The site on the DNA transformation protein TfoX1 poses a problem of mixed chemistry. Methionines, phenylalanines and other nonpolar side chains lie among charged residues and exposed backbone, so a binder must cover the greasy surface without stranding the polar groups around it. Our binder is a nanobody, numbered sequentially along its chain rather than by an antibody scheme.

Target sequence: MSQFVQSLHEVFERMGRIDARRMFGGHGIYHDGRMFALVVKDTLYLKADADTLAEFEKRGLPAFGYEREGRRTEMSYRQAPEEIFEDREEAMRWGRLAWEAALRAAAPKRVRGAAAKKRKGKAR

Starting nanobody: QVQLVESGGGLVQAGGSLRLSCAASGSTISILVVGWYRQAPGKQRDFLAVIYTNGSTNYADSVKGRFTISRDNAKNTAYLQMNSLKVEDTAVYYCAAADLDYDEKDYWGQGTQVTVSS

Backbone model:
Amino acid sequence: MSQFVQSLHEVFERMGRIDARRMFGGHGIYHDGRMFALVVKDTLYLKADADTLAEFEKRGLPAFGYEREGRRTEMSYRQAPEEIFEDREEAMRWGRLAWEAALRAAAPKRVRGAAAKKRKGKAR
Amino acid sequence: QVQLVESGGGLVQAGGSLRLSCAASGSTISILVVGWYRQAPGKQRDFLAVIYTNGSTNYADSVKGRFTISRDNAKNTAYLQMNSLKVEDTAVYYCAAADLDYDEKDYWGQGTQVTVSS
Repeated sequence: MSQFVQSLHEVFERMGRIDARRMFGGHGIYHDGRMFALVVKDTLYLKADADTLAEFEKRGLPAFGYEREGRRTEMSYRQAPEEIFEDREEAMRWGRLAWEAALRAAAPKRVRGAAAKKRKGKAR
Repeated sequence: QVQLVESGGGLVQAGGSLRLSCAASGSTISILVVGWYRQAPGKQRDFLAVIYTNGSTNYADSVKGRFTISRDNAKNTAYLQMNSLKVEDTAVYYCAAADLDYDEKDYWGQGTQVTVSS
């Protein structure tokens, strides 16, 4: 595990405990059992969604995996702003934005339940 | 739900080439991150290569320049082209996939044996 990934425990310390898990040659970054960020080639990307996208776009933060051959948006991750590596309070704020986006998207095993609720909510 | 089936393994002489296939069902491969791993007897499973949804790739140092990951969305299949094979490449090769947007568990194939003889 690289020094960059190890440093993320300190970077996000005000947000709470995080876990880094190896995946596909990089790392998924978890808080409270949900992946809110990923690391590829020592670059940190934060989960984003429709509710938070404007914050990333104001800063010109590029998408990871945004260009698709398919019909829908692919991975909803955007490069983290550099200031979070120097500012614990900004790291907490951006980390919470990402984690809240992850909560809205899906839980690990409860994704099927979340999708069902979404359909049910629409029918109401 | 997602099922992955590897094929294309077999016996090959050192210096030779093989192409492995990973056919997916239950989801379209274009929305998945797909990777290849291998496991030799008595060793841990090693990461080899990944292809992301945007088509970018990454490789373990041990296979850079020799192995190429690709995919064909029309066939719902990912590939691992293995060139300049060495005896130490002998292993069971696995494909794995995940939809990282929904934080689902990784899906794994059953594996395909590659044996490189000198």

The structures and the direction of every binding change are computed, with no experiment to confirm them. Each mutant is built on and compared with the best design so far, the working design.

In the starting model, nanobody Val33, Tyr37, Phe47, Val50, Ala96 and Ala98 surround target Phe24. CDR2 reaches target Val40, Phe64 and Gly65, while CDR3 meets the methionines and forms a salt bridge from its Asp101 to target Lys47.

## Mutant 1: positions 31 and 54

We change isoleucine 31 to aspartate in CDR1 and asparagine 54 to aspartate in CDR2. Ile31 has no stable contact, and Asn54 rests on target Gly65. The pair is expected to hurt. The nanobody shifts, Asp54 only grazes the target's Gly65 loop, and Asp31 finds no partner. Target Glu67 in that loop may make an acid unwelcome.

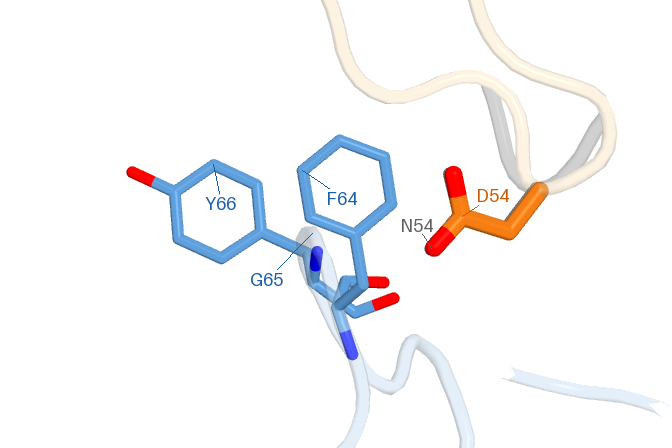
Asparagine 54 to aspartate near target Phe64, Gly65 and Tyr66, with the old binder overlaid on the new pose, the old side chain gray, the new orange and target residues blue. Here and below, any dashes link polar atoms that lie close in one sampled model; the text counts only contacts that most of the models share.

## Mutant 2: positions 33 and 57

Valine 33 to isoleucine alters a CDR1 contact with target Phe24 and Met75, and threonine 57 to valine a marginal CDR2 contact with target Lys41. The predicted loss is large. Ile33 keeps only Phe24, and although the Val57 backbone bonds to Lys41, CDR3 loses hydrogen bonds to target Tyr77 and Lys47. Extra bulk at 33 may be displacing the nanobody.

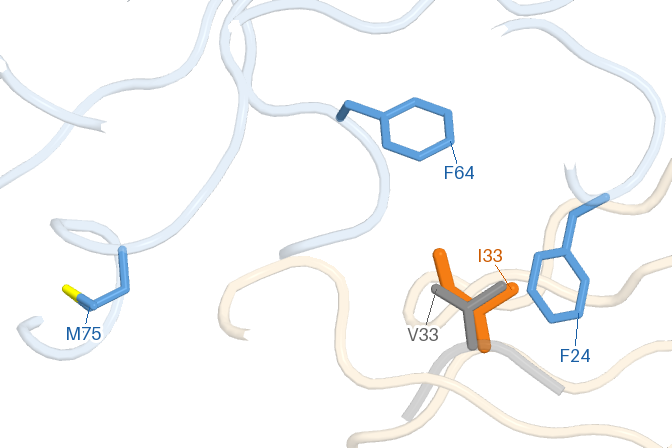
Valine 33 to isoleucine beside target Phe24, Phe64 and Met75.

## Mutant 3: positions 97 and 102

In CDR3 we make alanine 97 to serine and tyrosine 102 to tryptophan. The old residues just brush target Phe24 and Ala105, respectively. The modelled interface deteriorates sharply. Trp102 reaches target Met23, Met35, Leu38, Val40 and Phe64, but the pose moves and nanobody Leu100 loses Met23, Met75 and Tyr77. The indole probably competes with Leu100 for the nonpolar patch.

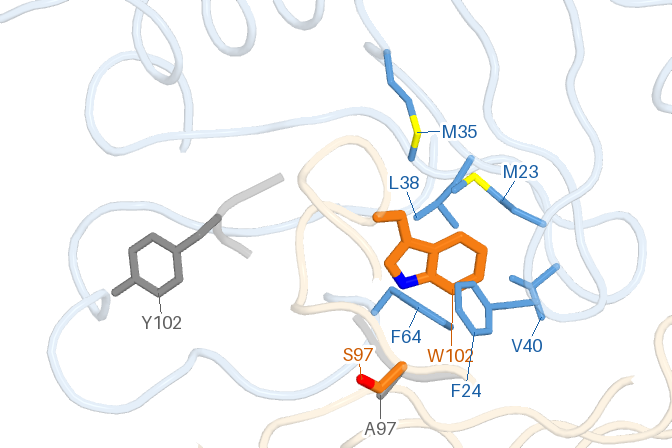
Tyrosine 102 to tryptophan and alanine 97 to serine near target Met23, Phe24, Met35 and Phe64, with the old binder overlaid on the new pose.

## Mutant 4: positions 33 and 102

Valine 33 to leucine enlarges the residue against target Phe24 and Met75, and tyrosine 102 to proline replaces the one skimming target Ala105. This is predicted to be severely damaging. No reliable complex emerges, so contacts cannot explain it, though proline may distort CDR3.

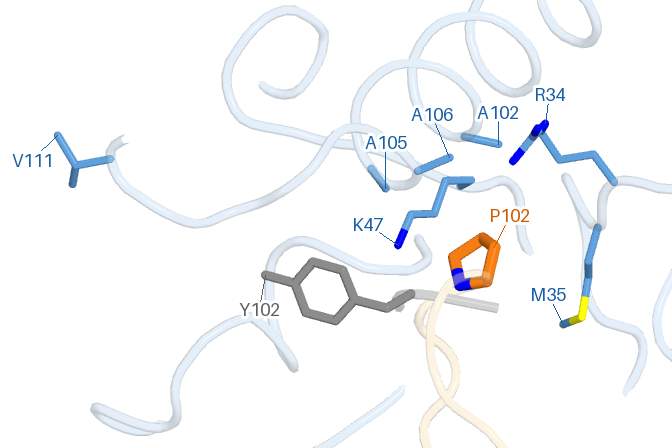
Tyrosine 102 to proline, with target Arg34, Met35, Lys47 and Ala105.

## Mutant 5: positions 33 and 106

Valine 33 to leucine, at the same Phe24 and Met75 contact, now accompanies aspartate 106 to tyrosine, at a CDR3 residue bordering target Phe24. The combination is computed to be unfavorable. Tyr106 lies against target Met23 and Phe24, but the nanobody shifts and both Leu33 and Leu100 lose Met75. As with isoleucine, position 33 seems short of room.

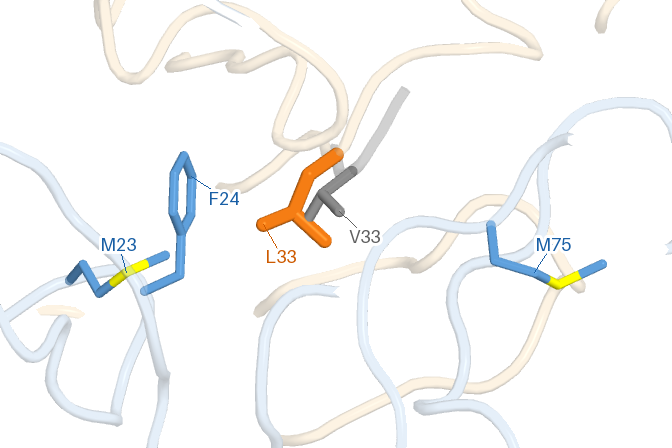
Valine 33 to leucine beside target Met23, Phe24 and Met75.

## Mutant 6: positions 52 and 102

Here the mutations are tyrosine 52 to tryptophan and tyrosine 102 to arginine. Tyr52, in CDR2, contacts target Val40 and Phe64, while Tyr102 hardly reaches Ala105. The modelled interface improves, and this becomes the working design. Trp52 keeps both contacts and adds target Phe24, Leu38 and Met75, whereas Arg102 has no lasting partner. The broader ring, bridging the nonpolar patch, is the likelier cause, although it is not tested alone.

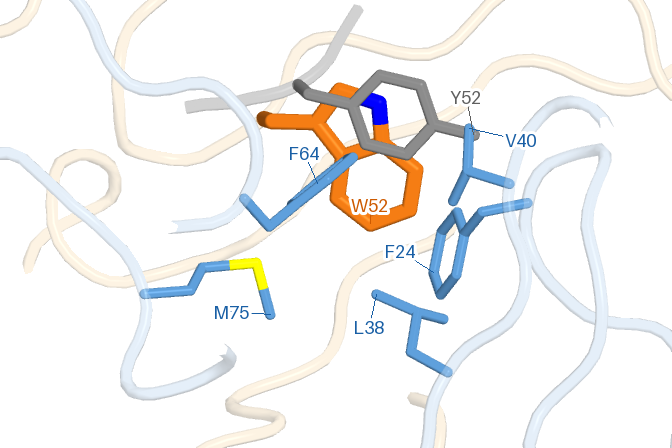
Tyrosine 52 to tryptophan among target Phe24, Leu38, Val40, Phe64 and Met75.

## Mutant 7: positions 54 and 100

Asparagine 54 to serine replaces a residue now hydrogen-bonded to the target's Gly65 backbone. Leucine 100 to tyrosine replaces one that nestles among target Met23, Met35 and Met75 and bonds through its backbone to Tyr77. The pair is expected to hurt badly. Ser54 loses its bond, Tyr100 touches only Met23 and Phe24, and nanobody Asp101 loses two hydrogen bonds as the pose slides. A flat ring may fit the methionine cluster less well than leucine.

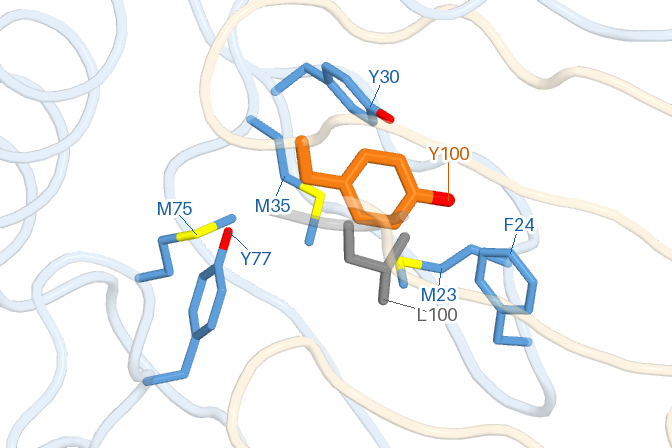
Leucine 100 to tyrosine near target Met23, Phe24, Met35, Met75 and Tyr77.

## Mutant 8: positions 54 and 106

We try asparagine 54 to lysine, at the bond to target Gly65, with aspartate 106 to serine, at the fringe of target Phe24. The result is a predicted loss. Lys54 moves to target Thr73 and Glu74, close to the positive Arg72, while Ser106 remains peripheral. The missing hydrogen bond and charge repulsion could both contribute.

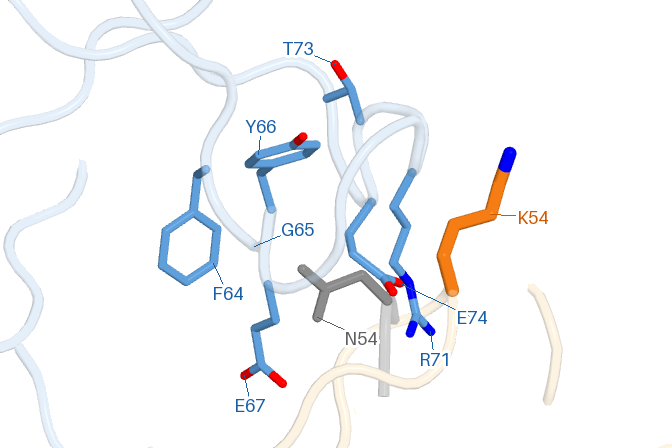
Asparagine 54 to lysine near target Gly65, Thr73 and Glu74.

## Mutant 9: positions 97 and 106

Alanine 97 to proline and aspartate 106 to glutamate change two residues in only glancing contact with target Phe24. They are computed to be strongly unfavorable, and the model cannot place the nanobody with confidence. Proline may disrupt the strand leading into CDR3, but that is conjecture.

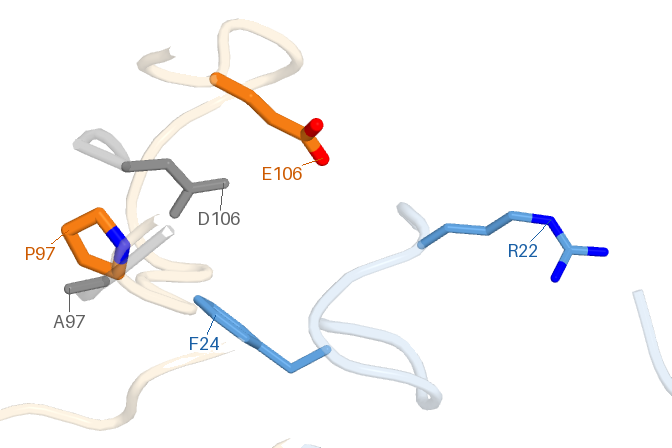
Aspartate 106 to glutamate and alanine 97 to proline near target Arg22 and Phe24, overlaid on the earlier design's pose.

## Mutant 10: positions 53 and 100

Threonine 53 to leucine in CDR2 joins leucine 100 to proline. Both old residues touch target Met75, and Leu100 also holds Met23, Met35 and Tyr77. A heavy loss is predicted, with no trustworthy pose. Proline lacks an amide hydrogen and restricts the backbone, which plausibly matters where the main chain bonds to the target.

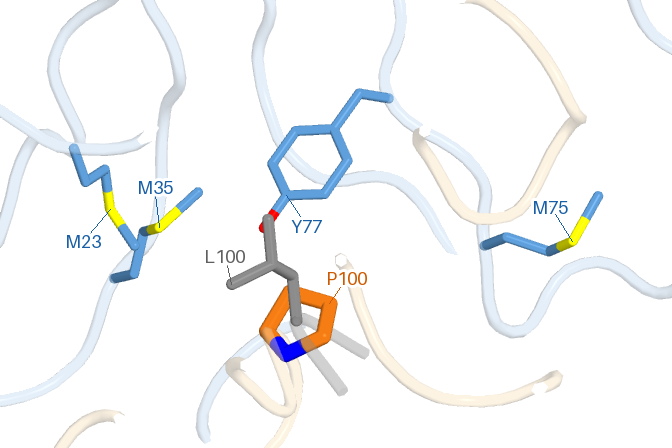
Leucine 100 to proline, with target Met23, Met35, Met75 and Tyr77.

## Mutant 11: positions 56 and 58

In CDR2 we make serine 56 to asparagine and asparagine 58 to valine. Ser56 skims target Gly65, and Asn58 skims Val40 and Lys41. The modelled interface deteriorates markedly. Both replacements remain marginal, yet the nanobody shifts and its Leu100 leaves target Met75. The local contacts do not explain so large an effect.

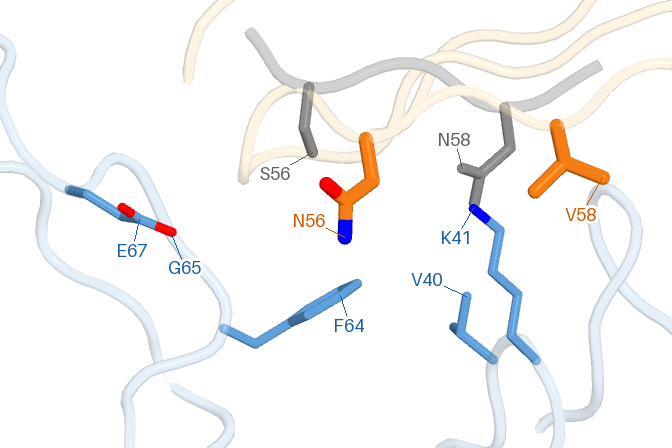
Serine 56 to asparagine and asparagine 58 to valine near target Val40, Lys41, Phe64 and Gly65.

## Mutant 12: positions 58 and 104

Asparagine 58 to glycine removes the side chain near target Val40 and Lys41, and glutamate 104 to glutamine neutralizes a CDR3 residue with no stable contact. The pair is predicted to be advantageous and is carried forward. Gln104 lies against target Arg34 and Met35 and bonds to the Met35 backbone, while the nanobody's Arg102 backbone bonds to Arg34. Unlike a carboxylate, the amide can donate a hydrogen bond, which may help offset Leu100 losing Met75 and Asp101 losing two bonds. Gly58 touches nothing steadily, and its share is unknown.

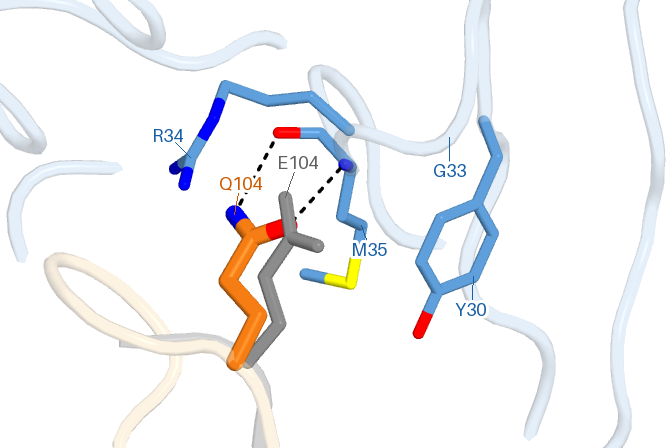
Glutamate 104 to glutamine near target Tyr30, Gly33, Arg34 and Met35.

## Mutant 13: positions 52 and 54

Next come tryptophan 52 to phenylalanine and asparagine 54 to alanine. Trp52 spans the nonpolar patch, and Asn54 now bonds to the target's Phe64 backbone and touches Thr73 and Met75. These mutations are expected to hurt. Phe52 retains only Phe64 and Met75, and Ala54 touches Glu74 without a hydrogen bond. Less coverage and the lost bond are both plausible causes.

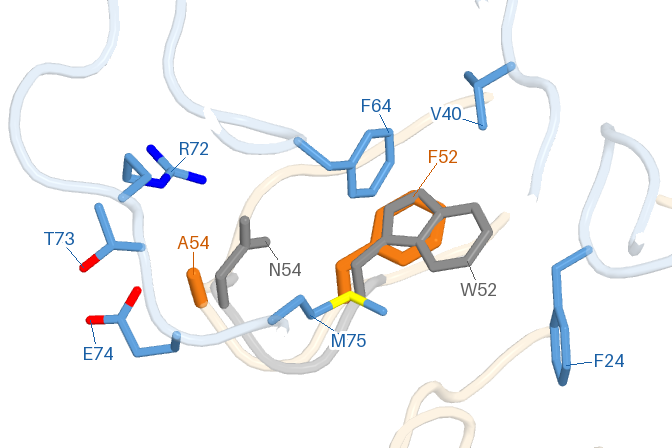
Tryptophan 52 to phenylalanine and asparagine 54 to alanine near target Phe24, Phe64, Glu74 and Met75.

## Mutant 14: positions 35 and 104

Glycine 35 to lysine puts a side chain at the CDR1 position bordering target Phe24, and glutamine 104 to glutamate restores the acid at the contact with target Arg34 and Met35. The predicted loss is severe, and no dependable pose is found. Glu104 was compatible with earlier complexes, so I suspect lysine crowding Phe24.

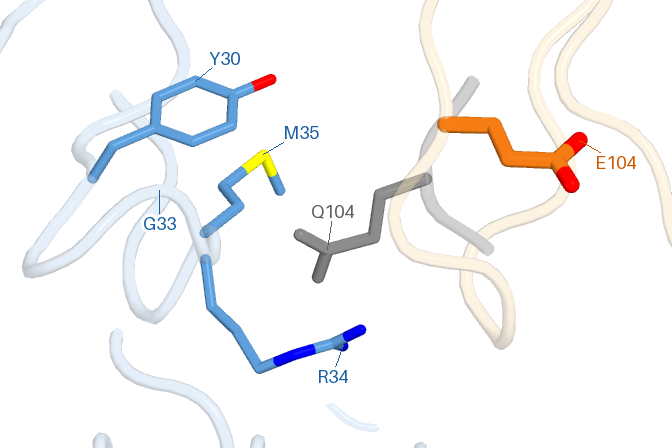
Glutamine 104 to glutamate near target Arg34 and Met35, overlaid on the earlier design's pose.

## Mutant 15: positions 33 and 56

We make valine 33 to threonine and serine 56 to isoleucine. Val33 now contacts only target Phe24, and Ser56 scarcely reaches Gly65. This is a predicted gain, and both mutations enter the working design. Thr33, about the size of valine, keeps Phe24, and Ile56 settles on Gly65. Nanobody Thr53 and Leu100 regain Met75, and Leu100 adds Phe24. Better nonpolar packing apparently outweighs losses that include the Lys47 salt bridge and the bond to Arg34.

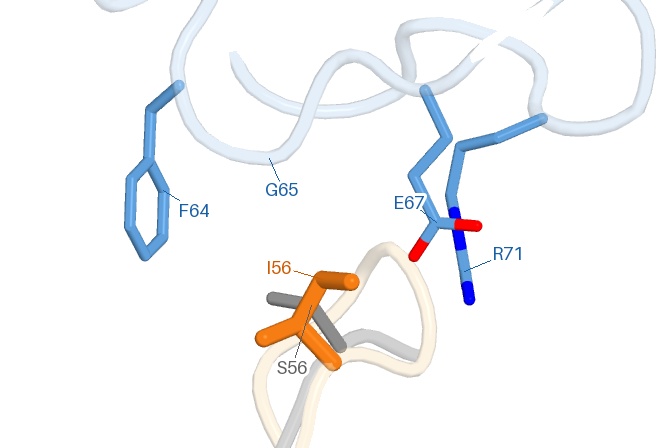
Serine 56 to isoleucine near target Phe64, Gly65, Glu67 and Arg71.

## Mutant 16: positions 56 and 105

Isoleucine 56 to aspartate changes the residue covering target Gly65, and lysine 105 to glutamine a CDR3 residue with no regular partner. The pair is computed to be unfavorable. Asp56 only brushes target Gly65 and Tyr66, Gln105 stays free, and nanobody Thr53 and Asn54 lose Met75. A short, charged side chain probably covers this loop poorly.

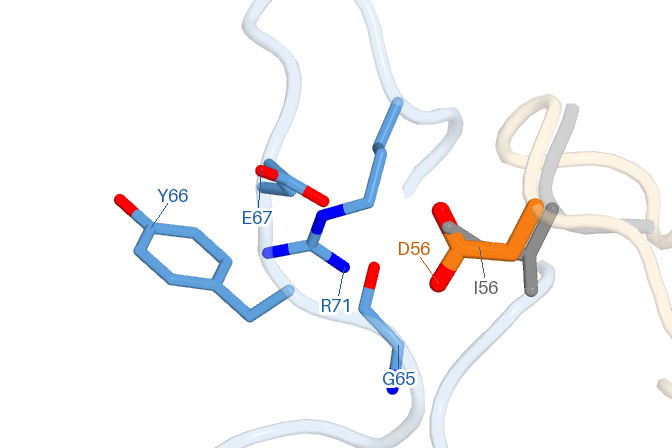
Isoleucine 56 to aspartate near target Gly65, Tyr66, Glu67 and Arg71.

## Mutant 17: positions 98 and 104

Alanine 98 to proline alters a CDR3 contact with target Phe24, and glutamine 104 to methionine removes the amide bonded to the target's Met35 backbone. Together they are predicted to be highly damaging. Pro98 touches Met23 and Phe24, but Met104 finds no partner, and the shifted nanobody loses Met75 from Trp52, Thr53 and Asn54. A constrained CDR3 or the missing bond could be responsible.

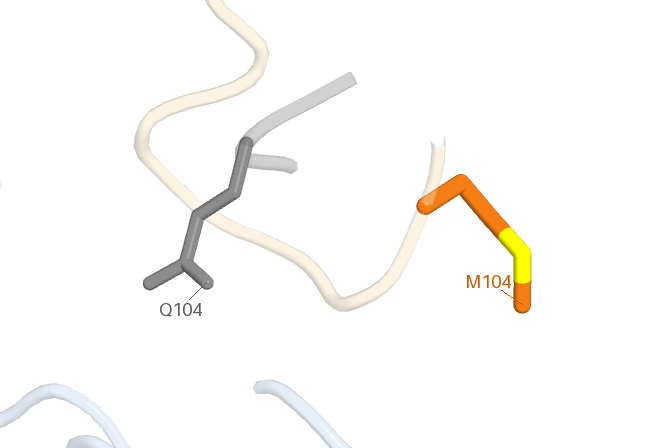
Glutamine 104 to methionine, with the old binder overlaid on the new pose and no target residue near enough to draw.

## The resulting design

Mutant 15 is the best overall, with a confidently modelled interface and a large predicted gain over the start. It carries Thr33, Trp52, Ile56, Gly58, Arg102 and Gln104.

Final nanobody: QVQLVESGGGLVQAGGSLRLSCAASGSTISILTVGWYRQAPGKQRDFLAVIWTNGITGYADSVKGRFTISRDNAKNTAYLQMNSLKVEDTAVYYCAAADLDRDQKDYWGQGTQVTVSS

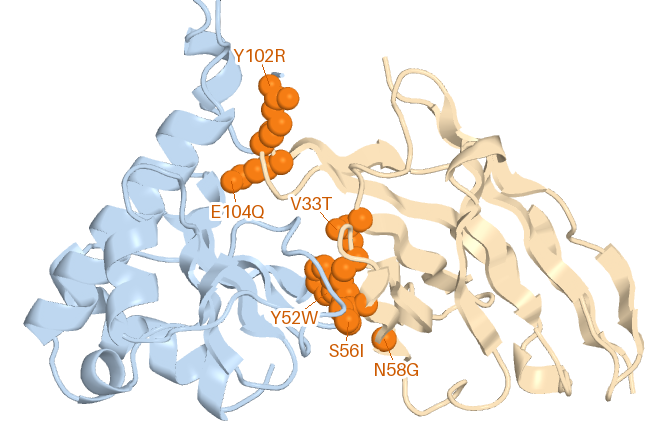
The final complex, with the target pale blue, the nanobody pale orange and side chains that differ from the start as orange spheres.

## What this target wants

The predictions favor enclosing target Phe24 with nanobody Tyr37, Phe47 and Val50, together with small residues at 33, 35 and 98. They favor tryptophan at 52 across target Phe24, Leu38, Val40, Phe64 and Met75, leucine at 100 among the methionines, and isoleucine at 56 over target Gly65.

At the rim, the favored polar groups are mostly directed at target backbone: nanobody Asn54 to Phe64, Asp101 to Ser76 and Gln104 to Met35. The salt bridge to target Lys47 appears dispensable.

The models argue against proline in CDR3, more bulk at 33 or 35, charge at 54, an acid at 56, and new aromatic rings at 100, 102 or 106 that gain contacts while the nanobody shifts. Every mutation was tested in a pair, so these preferences for single positions remain inferences.